The target was a cullin neddylation domain-containing protein from Bilateria. Its site lay mainly along a helical stretch near the start of the chain, greasy in the middle and more heavily charged toward one end.

Target sequence: MHLITHLAQFQEEGEQVEKKVEEDRRYFTQAAIVRIMKSRKTCKHTMLVNDVIDMAKGRFKPPVSLIKRCIEVLIEKGYLERNPDDADEYNYLA

Starting binder, an 84-residue minibinder: SNEEKRERKRLKKLMKEIAKEILELLRERGGSNFSPEELEKAVKELIELAEEFPQAPDAERARYHLRHFNALVKKLIKLLEKSQ

Predicted complex (target, then binder):
């Protein structure tokens, strides 16, 4: 009987499920941002955040920090850019 | 995926072993200081969560079950520690 060992194994296996959840959330959030930006072409930060939260309704509640990180990744990958004349606005680049 | 199903089966088996071990410890240390009915009910809840976990349709639902299982385990371990 090794409760402590089994608890350690449970924590380790549970981390894989947590990673899968985080991966699924990142994928959904990135896809949502692209879909919104492709439609709007130009979008204020607050409007984009609200639209992503609306799209995630019924799935999960994305924290603003996740949305911000996903925006940064998509800018880095060249899918969108910050408006040079308005730091609070994004332009779709495809 | 087949790999995900195998992982869930392993985790289910592990959860059931944990529940069994907790029950043994509670019976061993329970004495008159525990409500046997409440402790048996809590372990039954652990088993039900373990049985439901592999049937979760996605990772979000799977995480829900694992988090509830873990929370209940932590509560029961606290009771074991107080019963010394």
């Amino acid at each position: 009987m090794h409760l402590i060992t089994h608890l350690a194994q449970f924590q380790e296996e549970g981390e894989q499920v947590e990673k899968k959840v985080e991966e699924d959330r990142r994928y959904f959030t990135q896809a949502a941002i692209v879909r919104i930006m492709k439609s709007r072409k130009t979008c204020k930060h607050t409007m984009l955040v609200n639209d992503v939260i609306d799209m995630a309704k019924g799935r999960f509640k994305p924290p603003v920090s996740l949305i911000k990180r996903c925006i940064e990744v998509l800018i880095e990958k060249g899918y969108l850019e910050r408006n040079p004349d308005d730091a609070d606005e994004y332009n779709y680049l495809a | 995926s087949n790999e995900e199903k195998r992982e869930r089966k392993r985790l289910k088996k592990l959860m059931k072993e944990i529940a069994k071990e907790i029950l043994e410890l509670l019976r061993e240390r329970g004495g008159s200081n525990f409500s046997p009915e409440e402790l048996e009910k809590a372990v039954k809840e652990l088993i039900e969560l373990a049985e439901e976990f592999p049937q979760a349709p996605d990772a979000e639902r799977a995480r829900y079950h694992l988090r509830h299982f873990n929370a209940l385990v932590k509560k029961l371990i606290k009771l074991l520690e107080k019963s010394q």

None of these binders was made or tested, so all structures and binding effects are computed predictions.

The starting binder met the site with its first and third helices. Its L11, L14, M15, I18, L66, F69 and N70 surrounded target F10, while E21 and I22 lay against target L3. Binder R10 formed a salt bridge with target E13, R63 and R67 with target E18, and E60 with target R25. Each mutant was built on the incumbent, the best design so far, and compared with it.

## Mutant 1: E17G

In the model, E17G left the binder no more or less sticky toward the target. The glutamate, in the first helix, had only grazed target H6, and glycine made no lasting contact, so there was probably little to lose. The starting design remained the incumbent.

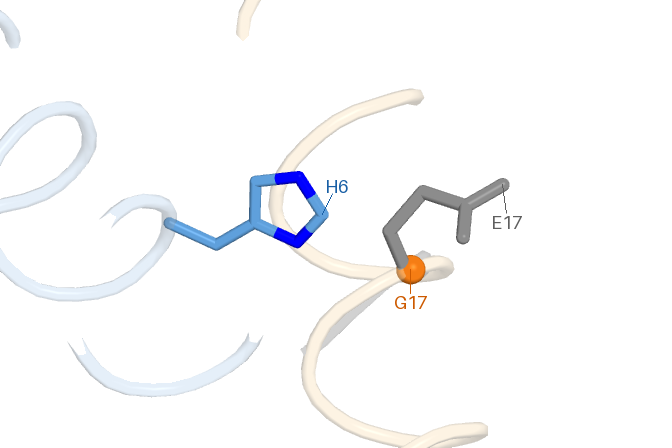
E17G beside target H6, with the old side chain in gray, the new one in orange and target residues in blue. Each close-up shows one of several predicted models, with close polar atoms joined by dashes; the discussion ignores those that don't recur across predictions.

## Mutant 2: E24W and E60I

Think of E24W with E60I as a predicted downgrade to binding. Position 24, in the first helix, had no stable contact with the target as either residue. In the third helix, isoleucine at 60 gave up the salt bridge to target R25 and leaned on target V21. The lost charge pair was the likelier cause, though the changes were not separated. Neither was kept.

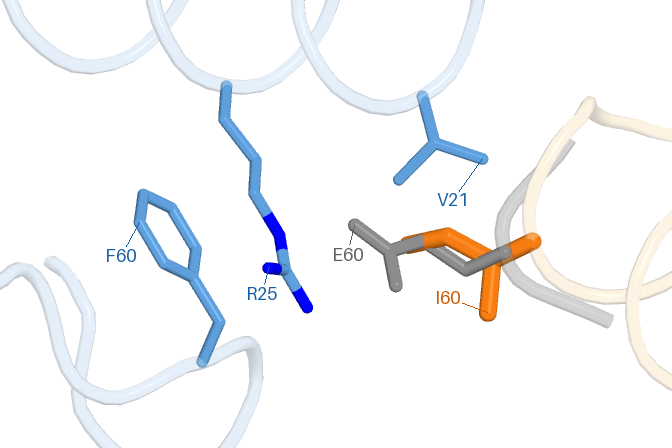
E60I with target V21, R25 and F60.

## Mutant 3: R63S and L66F

For R63S with L66F, the model expected binding to fall. In the third helix, R63 had lain along target E18 and V21 and paired with the charge of E18, whereas serine offered just a hydrogen bond to E18. Phenylalanine at 66 stayed against target F10 but traded V17 for G14 and E18. Either the missing charge or the bulkier ring could have been responsible, and both changes were dropped.

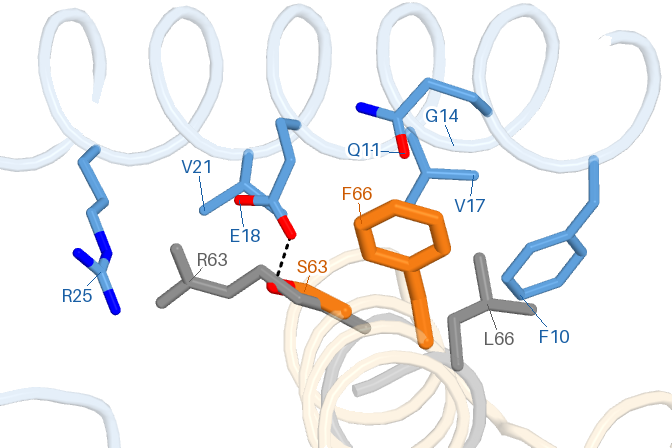
R63S and L66F with target F10, G14, V17, E18 and V21.

## Mutant 4: L14V and L66M

Together, L14V and L66M made the binder far less sticky in the prediction. Binder L14 had rested against target H6, Q9 and F10, and L66 against F10 and V17. The mutant could not be placed reliably, so its contacts were unknown. Reshaping two neighbors of F10 at once may have spoiled the fit, and the incumbent stood.

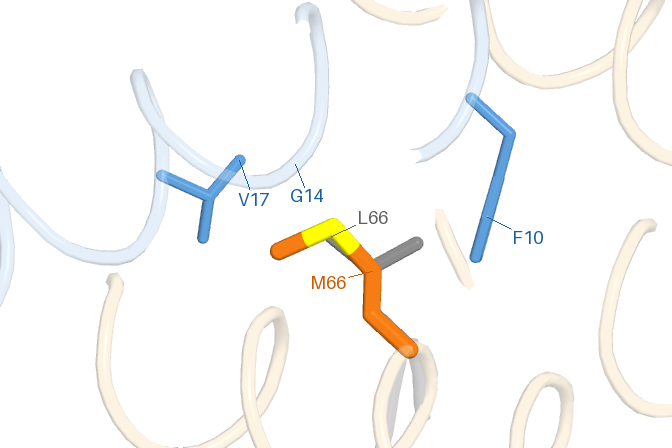
L66M laid onto the earlier design's pose, with target F10, G14 and V17.

## Mutant 5: A59S

A59S counted as an upgrade to predicted binding. Alanine, in the third helix, had sat against target K20 and V21, and serine formed a hydrogen bond to target D24. A hydroxyl adds little bulk and is a good donor to a carboxylate, which plausibly explained the gain. This mutant became the incumbent.

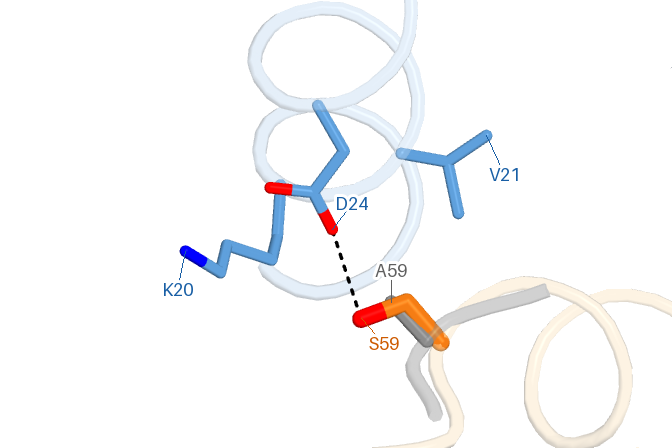
A59S with target K20, V21 and D24.

## Mutant 6: L14K

With L14K, binding was expected to fall sharply. The leucine had lain against target H6 and Q9; lysine instead met F10 and formed a salt bridge with E13, and the whole binder shifted. Binder E4 and R8 gained salt bridges to target R25 and E18, but E17 and E21 lost their packing against target H6, and I18 left target L7. New charge pairs apparently could not make up for the disturbed fit, and the change was discarded.

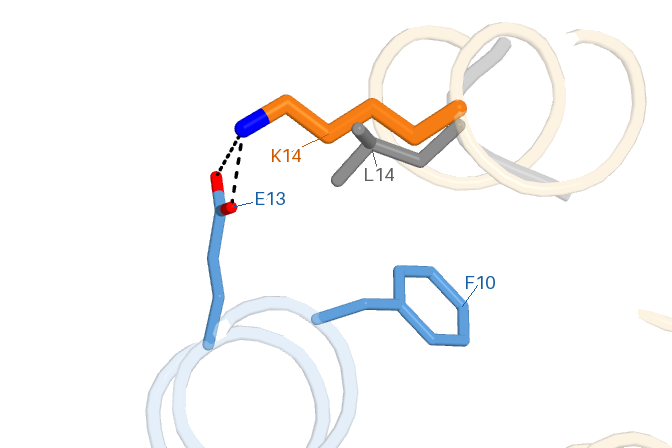
L14K with target F10 and E13, the old binder laid onto the new pose.

## Mutant 7: R63L

R63L rendered the modelled binder less sticky toward the target. Leucine preserved the contacts with target E18 and V21 and removed a positive charge from beside target R25, but it could not form the salt bridge to E18. That bridge, also missing with serine, seemed to outweigh any repulsion from R25. Arginine stayed.

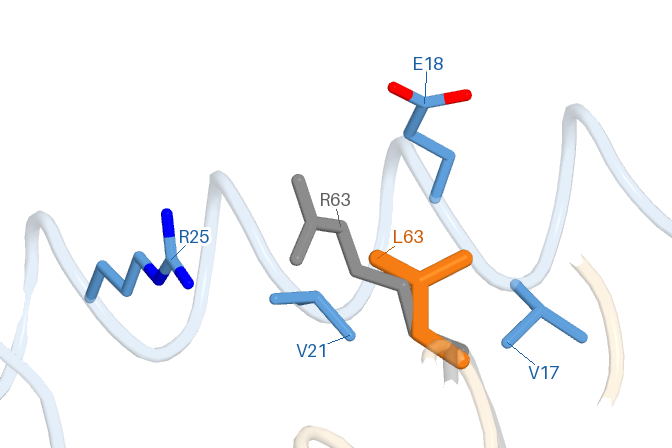
R63L with target V17, E18, V21 and R25.

## Mutant 8: L14I

Think of L14I as a neutral change for predicted binding. Isoleucine held leucine's contacts with target H6 and Q9 and also touched F10, while binder S59 picked up target K20. A nonpolar side chain of the same size seemed to serve about equally well. The incumbent kept its leucine.

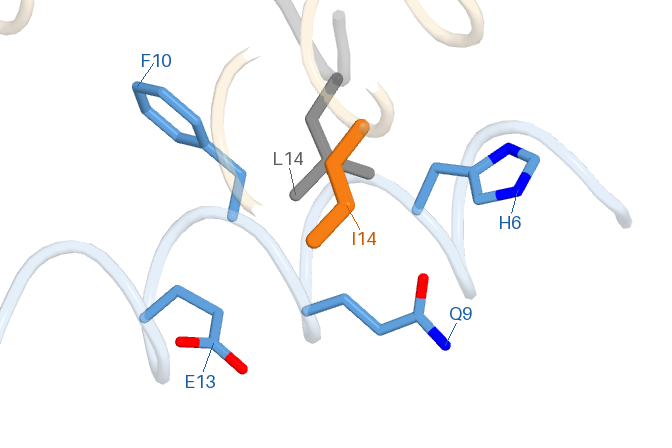
L14I with target H6, Q9, F10 and E13.

## Mutant 9: I22V and L66Q

For I22V with L66Q, the model expected a large drop in binding. Valine at 22 still reached target L3, and glutamine at 66 still met F10 but exchanged V17 for G14. The binder shifted, gaining contacts through E4 and E7 while losing others, including those from S59 to target D24 and from E60 to target R25. A polar amide in a greasy patch was the natural suspect, although I22V could not be cleared. Neither change was retained.

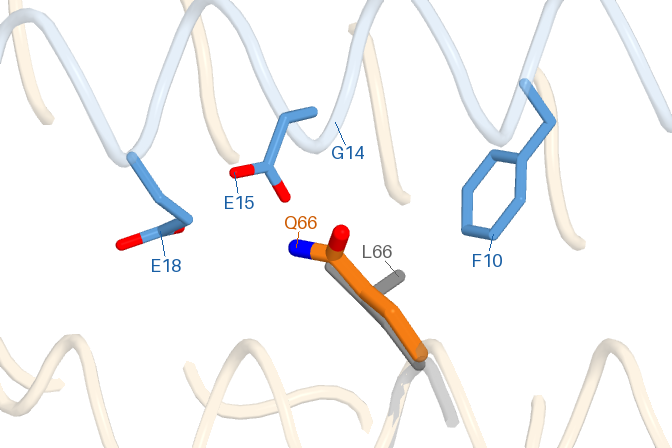
L66Q with target F10, G14, E15 and E18, the old binder laid onto the new pose.

## Mutant 10: R8E

In the prediction, R8E made the binder less sticky. The arginine, early in the first helix, had only brushed target V17, and glutamate had no persistent contact, so the contacts did not explain the loss. A positive charge may have helped at a distance, given the many glutamates on the target helix. R8 was kept.

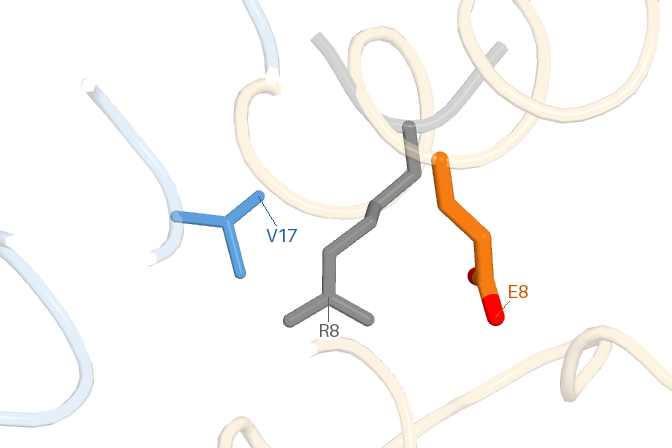
R8E near target V17.

## Mutant 11: E21N and L66V

E21N with L66V amounted to a neutral pair for modelled binding. Binder E21 had touched target H2, L3 and H6, with hydrogen bonds to H6 and the backbone of L3. Asparagine retained only the side-on contact with L3 and the bond to H6. Valine at 66 kept target F10 and lost V17. The remaining contacts appeared to suffice, but the incumbent was not displaced.

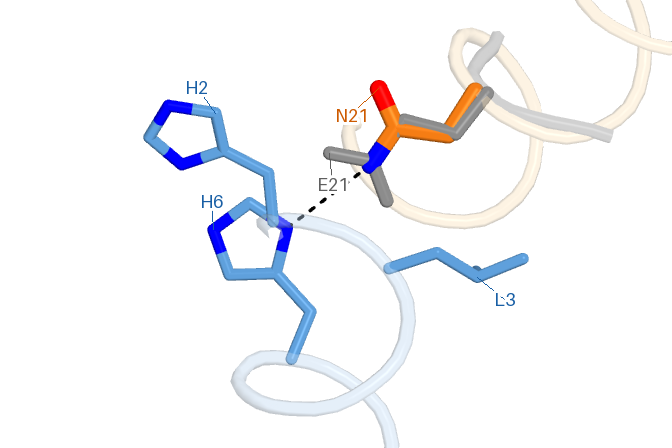
E21N with target H2, L3 and H6.

## Mutant 12: E7H

For E7H, binding was predicted to hold. The glutamate, in the first helix, had touched target Q16 and sat near the like charge of target E13. Histidine kept Q16, lay against E13 and hydrogen-bonded to both its side chain and its backbone. The chemistry looked more favorable, so the contacts did not account for the flat result. The change was not adopted.

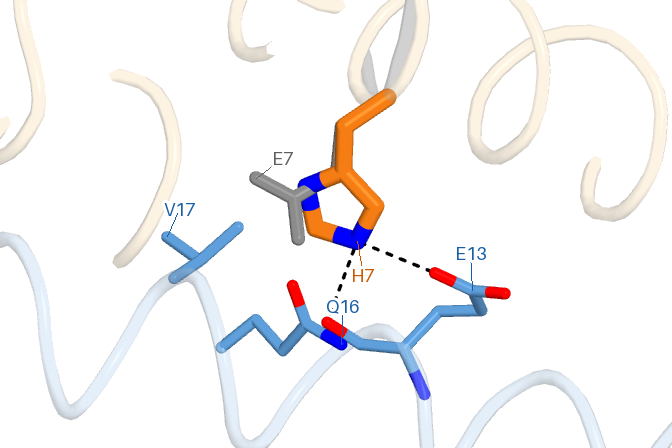
E7H with target E13, Q16 and V17.

## Mutant 13: R8F

R8F left the binder less sticky in the model. Phenylalanine lost arginine's faint touch on target V17 and found no lasting partner, although binder E4 gained a salt bridge to target K20. Again the contacts gave no clear reason. Both replacements at 8 removed a positive charge, which may have mattered to the target or to the binder's own fold. Arginine remained.

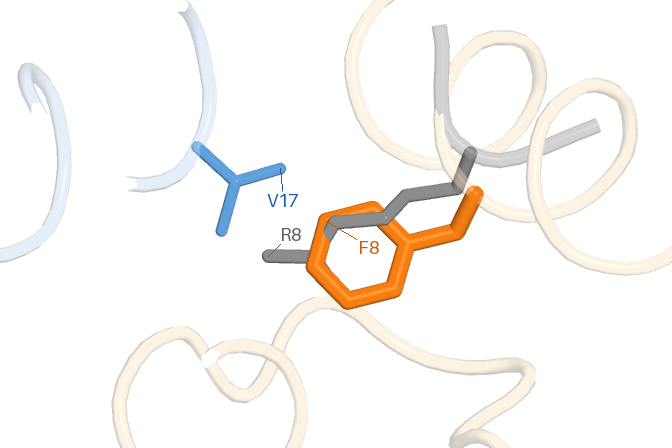
R8F near target V17.

## Mutant 14: E21N

Think of E21N alone as neutral for predicted binding. As before, asparagine kept the contact with target L3 and the hydrogen bond to H6, while giving up H2, the packing against H6 and the bond to the L3 backbone. This suggested that position 21 did not need a negative charge, and that L66V had cost little in the earlier pair. The incumbent was unchanged.

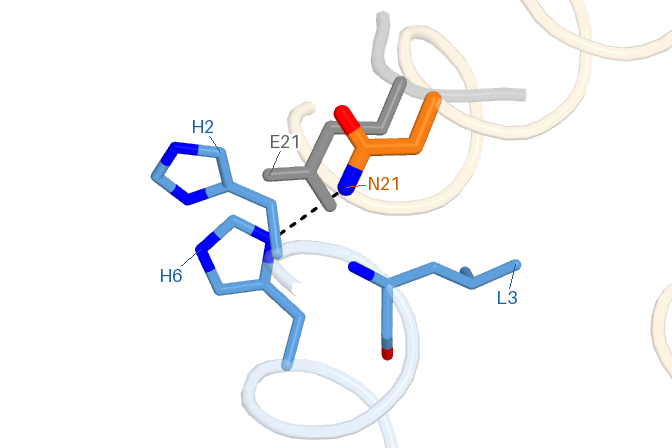
E21N with target H2, L3 and H6.

## Mutant 15: E60D

With E60D, the model expected binding to fall. Aspartate formed a salt bridge to target R25 just as glutamate had, so the contacts alone did not explain the result. The shorter side chain may have made the pair with poorer geometry, and aspartate is also less favorable in a helix. Glutamate stayed.

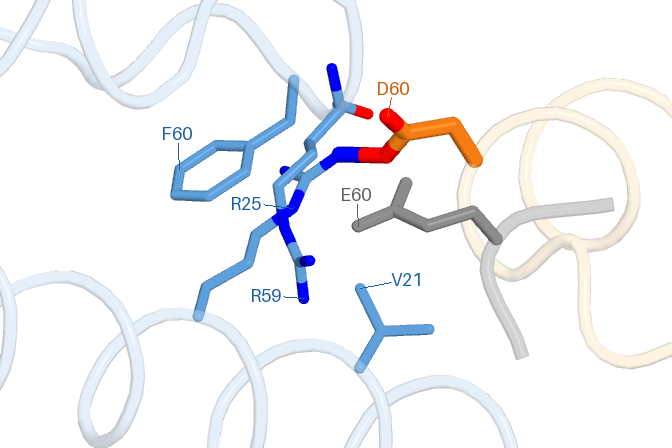
E60D with target V21, R25, R59 and F60.

## Mutant 16: P54E and N70A

P54E with N70A rendered the binder stickier in the prediction. Position 54, in the second helix, had no stable target contact before or after, and alanine at 70 touched target F10 as asparagine had. Elsewhere, binder F53 now met target V17 and I77 met target L7. A small nonpolar residue beside F10 may have let the surfaces settle closer, or replacing proline may have repositioned F53; neither change was tried alone. Both passed into the new incumbent.

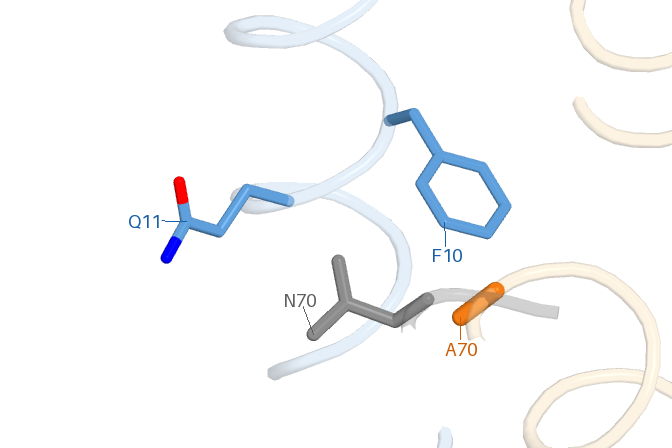
N70A with target F10 and Q11.

## Mutant 17: E21D and L66Q

E21D with L66Q was a major downgrade to predicted binding. Binder E21 had contacted target H2, L3 and H6, and L66 had covered F10 and V17, but the mutant had no trustworthy placement. Both mutants carrying L66Q fared very poorly, which pointed toward polarity at 66, though each included another change. The pair was discarded.

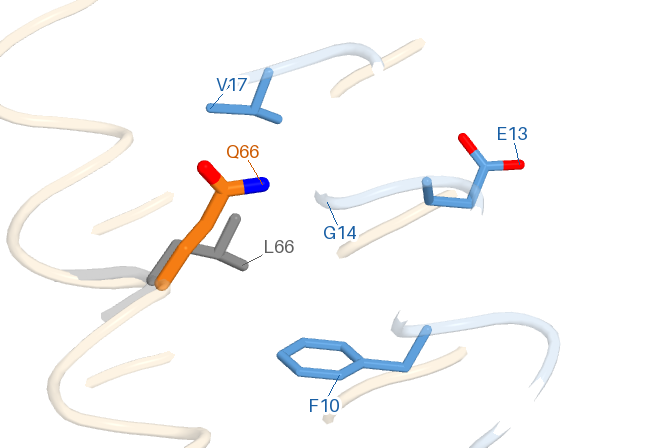
L66Q laid onto the earlier design's pose, with target F10, E13, G14 and V17.

## Mutant 18: I22Y

For I22Y, the model expected binding to fall steeply. Isoleucine, in the first helix, had nestled against target L3, and with tyrosine no dependable complex emerged. The large ring may have crowded L3 or the binder's own helices, though there were no new contacts to check this against. Isoleucine was retained.

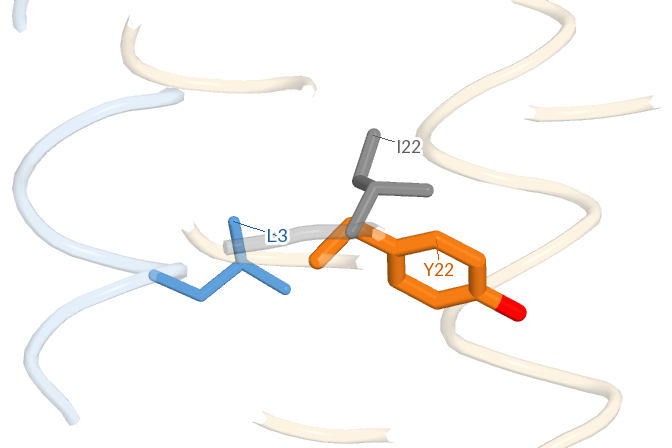
I22Y with target L3.

## The resulting design

The best design carried P54E, A59S and N70A. Its predicted binding was far better than that of the start, and its interface was modelled with confidence.

Final sequence: SNEEKRERKRLKKLMKEIAKEILELLRERGGSNFSPEELEKAVKELIELAEEFEQAPDSERARYHLRHFAALVKKLIKLLEKSQ

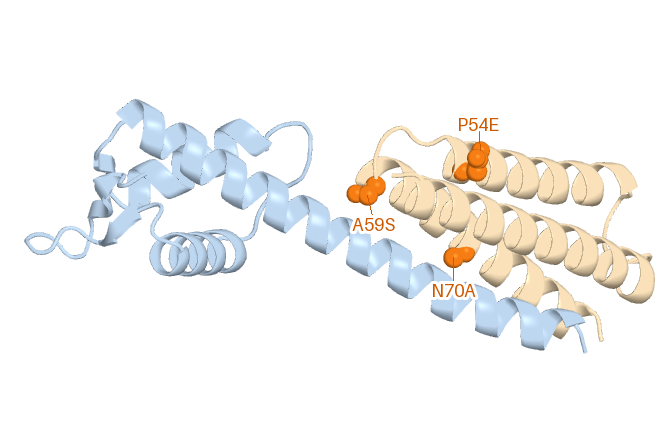
The whole final complex, with the target in pale blue, the binder in pale orange and the side chains that differ from the start as orange spheres.

## What the predictions favored

The predictions favored a nonpolar cradle for target F10, made of binder L11, L14, M15, I18, L66, F69 and A70, and extended by I22 against target L3, I77 against L7 and F53 against V17. Medium aliphatic side chains suited it: leucine or isoleucine at 14, leucine or apparently valine at 66, and isoleucine at 22. Alanine at 70 was favored in company with glutamate at 54.

Around that core, they favored specific polar partners: serine at 59 for target D24, glutamate at 60 for R25, arginine at 63 for E18, and glutamate or asparagine at 21 for H6. Binder R10 and R67 also paired with target E13 and E18, but were never varied. Arginine at 8 was preferred despite little direct contact, while positions 7 and 17 tolerated the changes tried.

The predictions argued against lysine at 14, tyrosine at 22, shortening E60 and removing the charge at 8 or 63. Glutamine at 66 and the pairing of L14V with L66M also looked best avoided, although the individual changes were never isolated. Extra polar contacts did not by themselves raise predicted binding, and both mutants that gained them by shifting the binder did much worse.